A minibinder against the cysteine protease Prp

The target was Prp, a ribosomal processing cysteine protease from Fusobacteriales. Its site combined a largely nonpolar face of helices with neighboring strands and loops. All effects on binding described here are predictions from modeled structures, not measurements.

Target sequence: MIKVTIYRKNGEITGFSGNGHANFEEYGKDIVCSAVSTAMQQAVVGILGYLKLNPKVGNRDGFLKLDLKNCKISEKNRELNAILESMYIMLKEIEKIYPKNLKIIEKEG

Starting minibinder, 65 residues: GDSPEAKARRLLRRKARAQKRLMESSNPDVAKIARFIYRQITSALENPPPAFFTKEFQAFLKELQ

This is the structural model for those sequences.
Amino acid sequence: MIKVTIYRKNGEITGFSGNGHANFEEYGKDIVCSAVSTAMQQAVVGILGYLKLNPKVGNRDGFLKLDLKNCKISEKNRELNAILESMYIMLKEIEKIYPKNLKIIEKEG
Amino acid sequence: GDSPEAKARRLLRRKARAQKRLMESSNPDVAKIARFIYRQITSALENPPPAFFTKEFQAFLKELQ
Repeated sequence: MIKVTIYRKNGEITGFSGNGHANFEEYGKDIVCSAVSTAMQQAVVGILGYLKLNPKVGNRDGFLKLDLKNCKISEKNRELNAILESMYIMLKEIEKIYPKNLKIIEKEG
Repeated sequence: GDSPEAKARRLLRRKARAQKRLMESSNPDVAKIARFIYRQITSALENPPPAFFTKEFQAFLKELQ
């Protein structure tokens, strides 16, 4: 199971984290975990590589975090929210299909 | 039938096709990101890595910076 936490403040996503407590079965057996990872990694690379923003990013095997709280957003708020909400929509679709493999937790902050 | 795993594979294949089209973008940042995401998806469809596998991702983040 992957746990994804979405942080929101005033309705906008301010950060997210994913922790891969996926199946402890073999490497290469969980395509659902790969779909979750891809959605979140794509958001990170879009924010860094396309929008050229500098959020705090933490990553190691089984863990990914993006934190926007101290990031200068400037004029890119609409584009940033589009990337983040698109990621959120995809994650919610996966959770609906695979409730045993993905749990989304929403928090203020 | 249409198992949850089959649905996830179909979603990833659809996303891969979109990324393959974006590789043709005249924007070099878009093309570079699309190539990375396409490779991640096609690799995962053949042999899914552990969640949030960092090796290729960290290398790409350094390339973006």

The binder's first helix lay against target Ile31, Met90, Ile97 and Tyr98, while its second and third converged on target Val45. The loop between those two placed binder Phe52 in a pocket lined partly by target Val36, Met40 and Phe63.

The first variant combined Lys15 to Arg, Ile37 to Val, Pro48 to Gly and Phe52 to Ile, and computed binding went down sharply. No reliable complex emerged. Removing the pocket's aromatic ring while loosening the proline beside target Asp30 and Ile31 may have unsettled the loop.

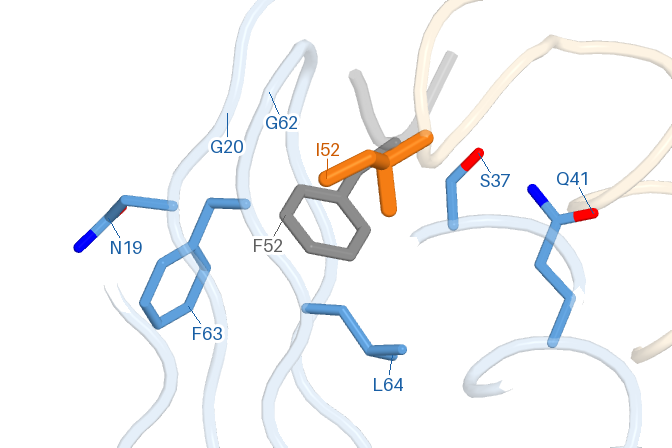
Phe52 to Ile, with the old side chain gray, the new one orange and target residues, including Ser37 and Phe63, blue. Only one of the repeated predictions is pictured each time, with dashes for its possible hydrogen bonds; the text goes by what most predictions agree on, which may be fewer bonds.

Phe52 to Leu with Thr54 to Ser gave a poorer predicted binder. Leucine added a backbone hydrogen bond to target Gly62 but lost the one to Ser37 and no longer reached Val36, Met40 or Phe63. Neither residue at binder position 54 made a lasting contact, so the emptier pocket seemed the likelier cause.

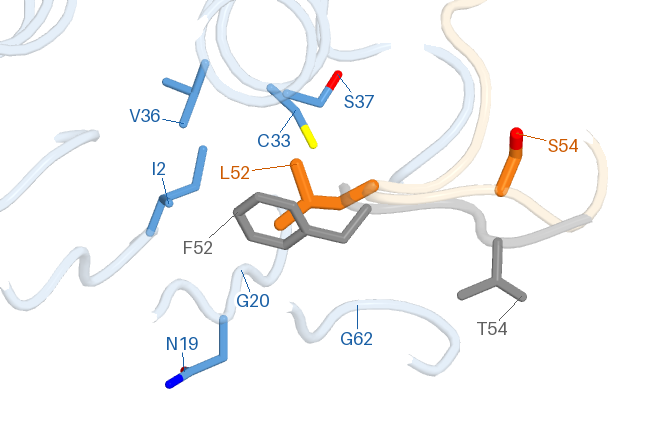
Phe52 to Leu and Thr54 to Ser, with target Asn19, Ser37 and Gly62.

In the first helix, Pro4 to Ile and Ala8 to Ser brought a predicted loss. Both new residues hydrogen-bonded to target Tyr98, and Ile4 reached target Phe24, but binder Glu5 left target Ile31. The new bonds perhaps failed to repay the cost of withdrawing a hydroxyl from water.

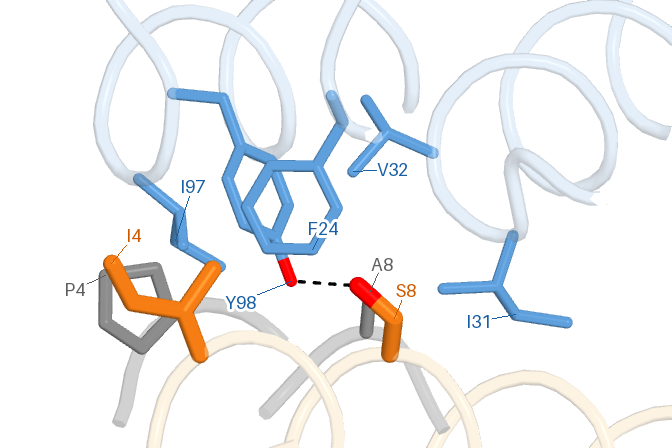
Pro4 to Ile and Ala8 to Ser, with target Phe24, Ile31 and Tyr98.

Ala8 to Phe with Pro48 to Ala caused a large predicted loss. Both original residues had rested against target Ile31, and the variant could not be placed with confidence. The ring may have crowded that surface, or the loop may have needed proline's stiffness.

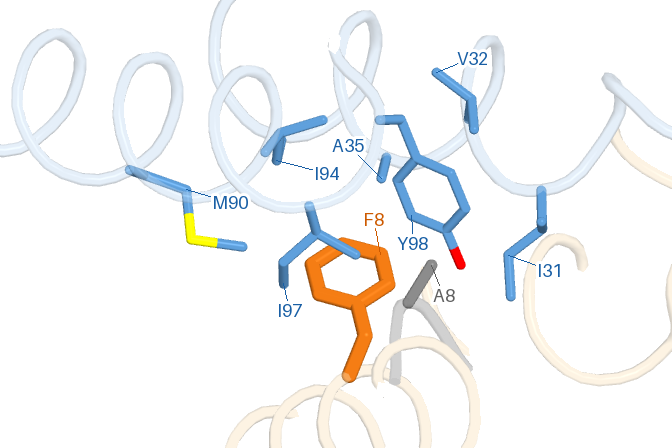
Ala8 to Phe, with target Ile31, Ile94 and Tyr98.

With Glu5 to Lys, Leu11 to Lys, Val30 to Glu and Pro49 to Ile, computed binding went far down. Leu11 had covered target Met90, and Val30 target Tyr50. Charges plausibly suited these nonpolar contacts poorly, though there was no dependable model to confirm it.

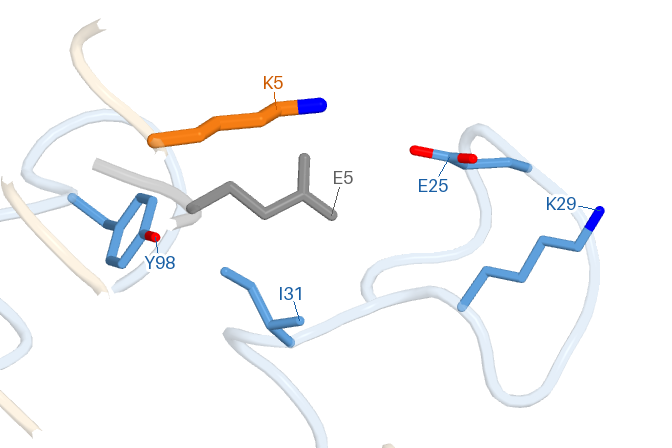
Glu5 to Lys, with target Glu25, Lys29 and Ile31.

A variant carrying Lys15 to Tyr, Gln40 to Asn, Phe53 to His and Leu61 to Met was a much poorer predicted binder. Its placement was uncertain. It lacked the lysine that had hydrogen-bonded to target Gln42, but any of the four mutations could have contributed.

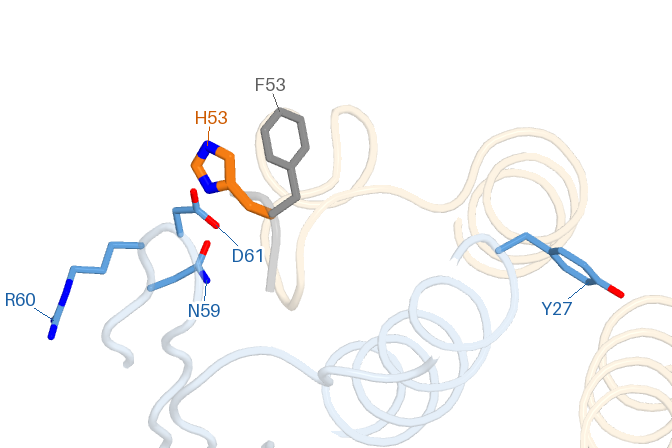
Phe53 to His, with target Asn59, Arg60 and Asp61.

Lys7 to Leu, Ile37 to Val, Ala51 to Val and Leu61 to Tyr together produced a large predicted loss, with no trustworthy complex. Valine offered less bulk against target Gln42 and Val45, and branching at binder position 51 may have strained its backbone hydrogen bond to target Gly62.

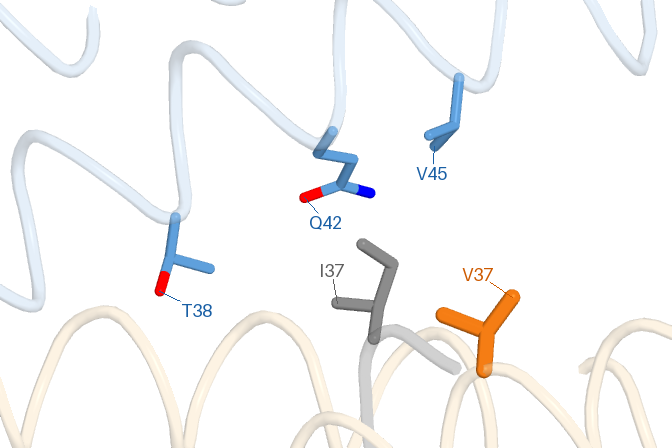
Ile37 to Val, overlaid on the earlier design's pose, with target Thr38, Gln42 and Val45.

In the third helix, Gln58 to Phe and Phe60 to Leu sent computed binding steeply down. The new contacts could not be established. Phenylalanine could not reproduce glutamine's hydrogen bonds to target Asn59, and leucine probably covered less of target Val45.

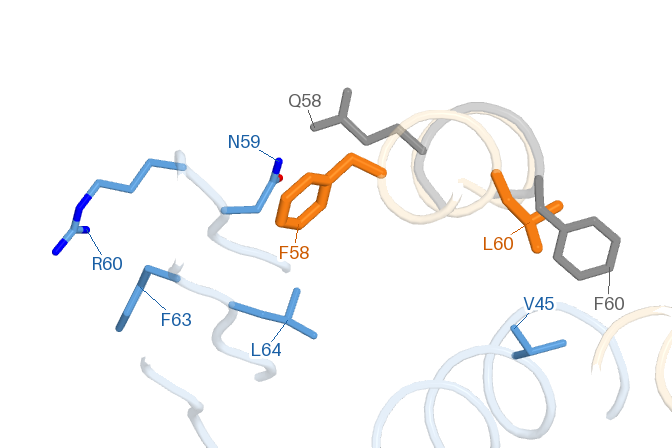
Gln58 to Phe and Phe60 to Leu, with target Val45 and Asn59.

Phe53 to Glu with Leu61 to Glu made a far poorer predicted binder, with no settled position on the target. Phe53 had leaned on target Asp61, and Leu61 had grazed target Val44, Val45 and Leu48. The carboxylates may have met repulsion at the first spot and unfavorable burial at the second.

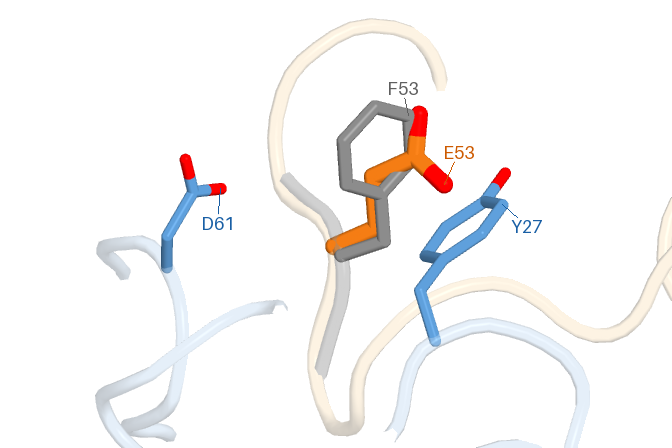
Phe53 to Glu, with target Tyr27 and Asp61.

Ala8 to Ile, Pro49 to Gly, Phe52 to Leu and Phe53 to Gly, again made in the starting design, gave a large predicted gain. Ile8 kept alanine's contact with target Ile31 and extended to Ile94, Ile97 and Tyr98, a patch suited to an aliphatic side chain. Where proline had only brushed target Ser34, the Gly49 backbone hydrogen-bonded to it. Leu52 filled less of the pocket but bonded through its backbone to target Gly62, and Gly53 gave up the packing against target Asp61.

Since Leu52 had earlier accompanied a loss, the gain probably came from the fuller helix contact, a more pliable loop, or both. All four mutations were carried forward in the new best design so far.

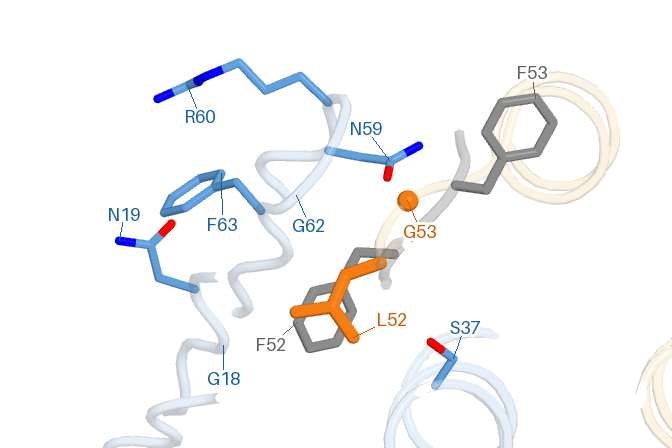
Phe52 to Leu and Phe53 to Gly, with target Ser37, Asn59 and Gly62.

Adding Ile37 to Met and Leu61 to Val made computed binding go up. In the second helix, methionine retained isoleucine's contacts with target Gln41, Gln42 and Val45 and added Thr38, perhaps through its longer, flexible reach. In the third, Val61 settled against target Leu48, which leucine had only grazed. The backbones of binder Ala51 and Leu52 also gained hydrogen bonds to target Gly62 and Ser37, respectively. Both mutations were kept, their separate shares unknown, and this became the best design so far.

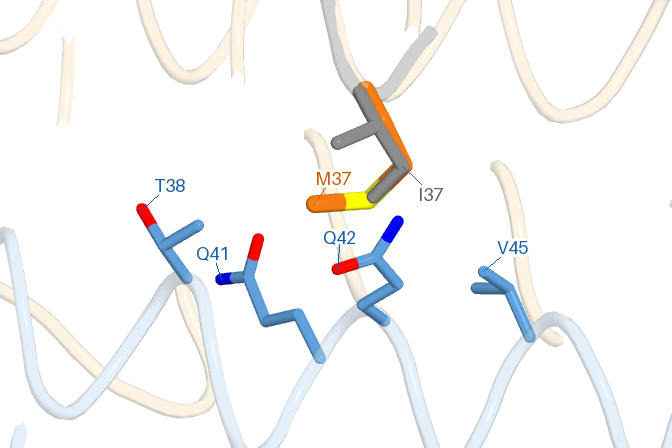
Ile37 to Met, with target Thr38, Gln41, Gln42 and Val45.

Against that design, Pro48 to Leu with Gln58 to Met was a predicted loss. Met58 still touched target Asn59, but Leu48 abandoned proline's contacts with target Asp30 and Ile31. Although binder Gln40 gained a hydrogen bond to target Gln41, the loop lost bonds to target Gly62 and Gln41, suggesting that proline had helped position it.

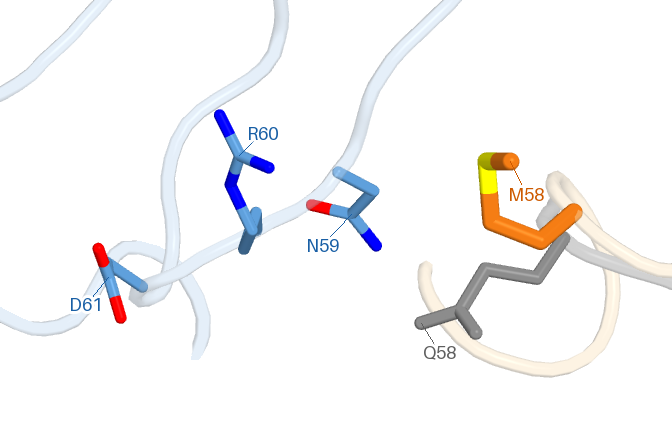
Gln58 to Met, with target Asn59, Arg60 and Asp61.

After Ile8 to Tyr, Leu52 to Asn, Thr54 to Val and Phe60 to Glu, computed binding went down heavily, and no convincing arrangement was found. Nonpolar residues facing target Ile94, Phe63 and Val45 had all become more polar, which may have weakened three separate anchors.

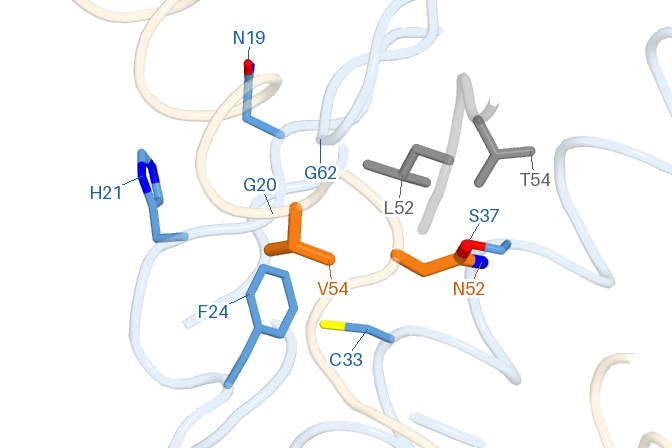
Leu52 to Asn and Thr54 to Val, overlaid on the earlier design's pose, with target Asn19, Ser37 and Gly62.

Asp29 to Thr and Ile33 to Met, in the second helix, yielded a much poorer predicted binder. Met33 kept the same partners, target Val45, Gly49 and Tyr50, whereas Thr29 traded a salt bridge with target Lys52 for contact with target Gly49. The missing charge pair was a plausible cause, though the loop also lost backbone bonds to target Arg60 and Gly62 while gaining one to Ser34.

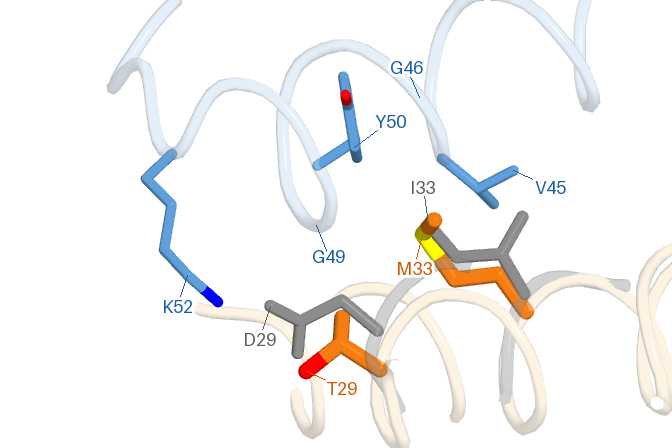
Asp29 to Thr and Ile33 to Met, with target Gly49, Tyr50 and Lys52.

With Lys7 to Arg, Ile8 to Ala, Ala51 to Met and Lys55 to Pro, computed binding went down. Arg7 still lay against target Ile97, but Ala8 fell short of target Ile94, Ile97 and Tyr98, consistent with a need for isoleucine's bulk. Met51 exchanged the backbone bond to target Gly62 for bonds to Ser37 and Gln41, so the loop may also have contributed.

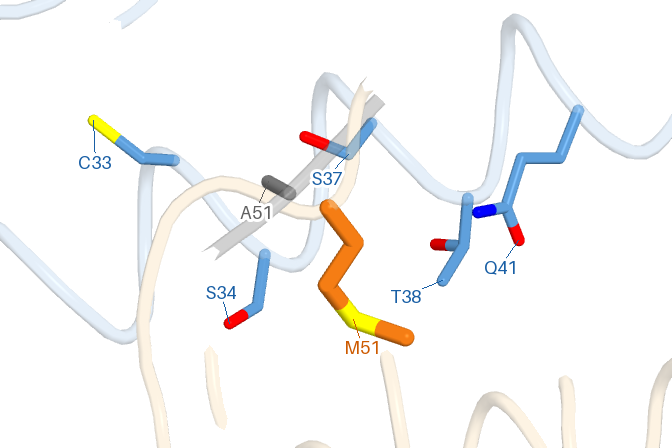
Ala51 to Met, with target Ser37, Thr38 and Gln41.

Lys15 to Ala, Leu52 to Val, Phe57 to Glu and Val61 to Gln led to a large predicted loss. Ala15 no longer reached target Met90, while Val52 stayed in the pocket. Glu57 hydrogen-bonded to target Ser37 and Gln41, and Gln61 to target Asn59. These bonds apparently could not replace the lost packing, notably that of Phe57 against target Val44, Val45 and Leu64.

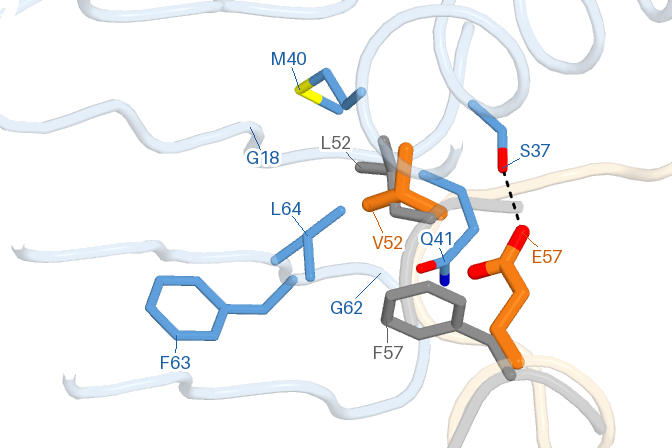
Leu52 to Val and Phe57 to Glu, with target Ser37, Met40, Gln41 and Leu64.

The best design overall carried Ala8 to Ile, Ile37 to Met, Pro49 to Gly, Phe52 to Leu, Phe53 to Gly and Leu61 to Val. It was a far better predicted binder than the start, with a confidently modeled interface.

Final sequence: GDSPEAKIRRLLRRKARAQKRLMESSNPDVAKIARFMYRQITSALENPGPALGTKEFQAFVKELQ

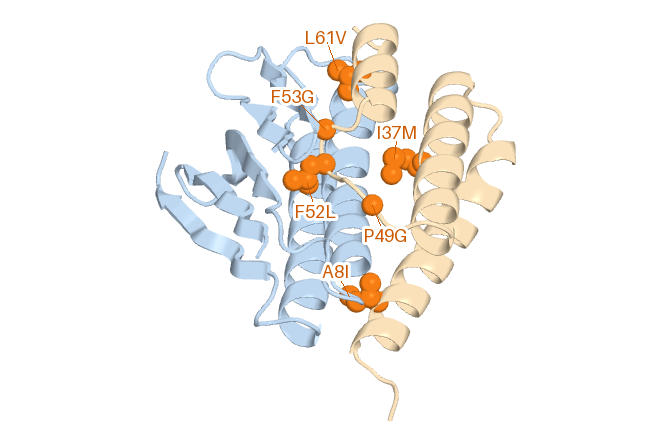
The final complex, with the target pale blue, the binder pale orange and side chains that differ from the start as orange spheres.

The predictions favored nonpolar side chains along the binder's helices: a medium-sized Ile8 between target Ile31 and Tyr98, Leu11 on target Met90, and Met37, Phe57, Phe60 and Val61 around target Val45 and Leu48. At the edge they favored an acidic Asp29 opposite target Lys52. In the loop they favored a rigid Pro48, small residues at 49, 51 and 53, and a nonpolar Leu52, with the backbone hydrogen-bonded to target Ser37, Gln41 and Arg60 through Phe63. They disfavored variants with aromatic rings at binder position 8, charges on nonpolar patches, or new hydrogen bonds bought at the expense of packing. Because mutations always came in groups, these preferences were firmer for combinations than for any single residue.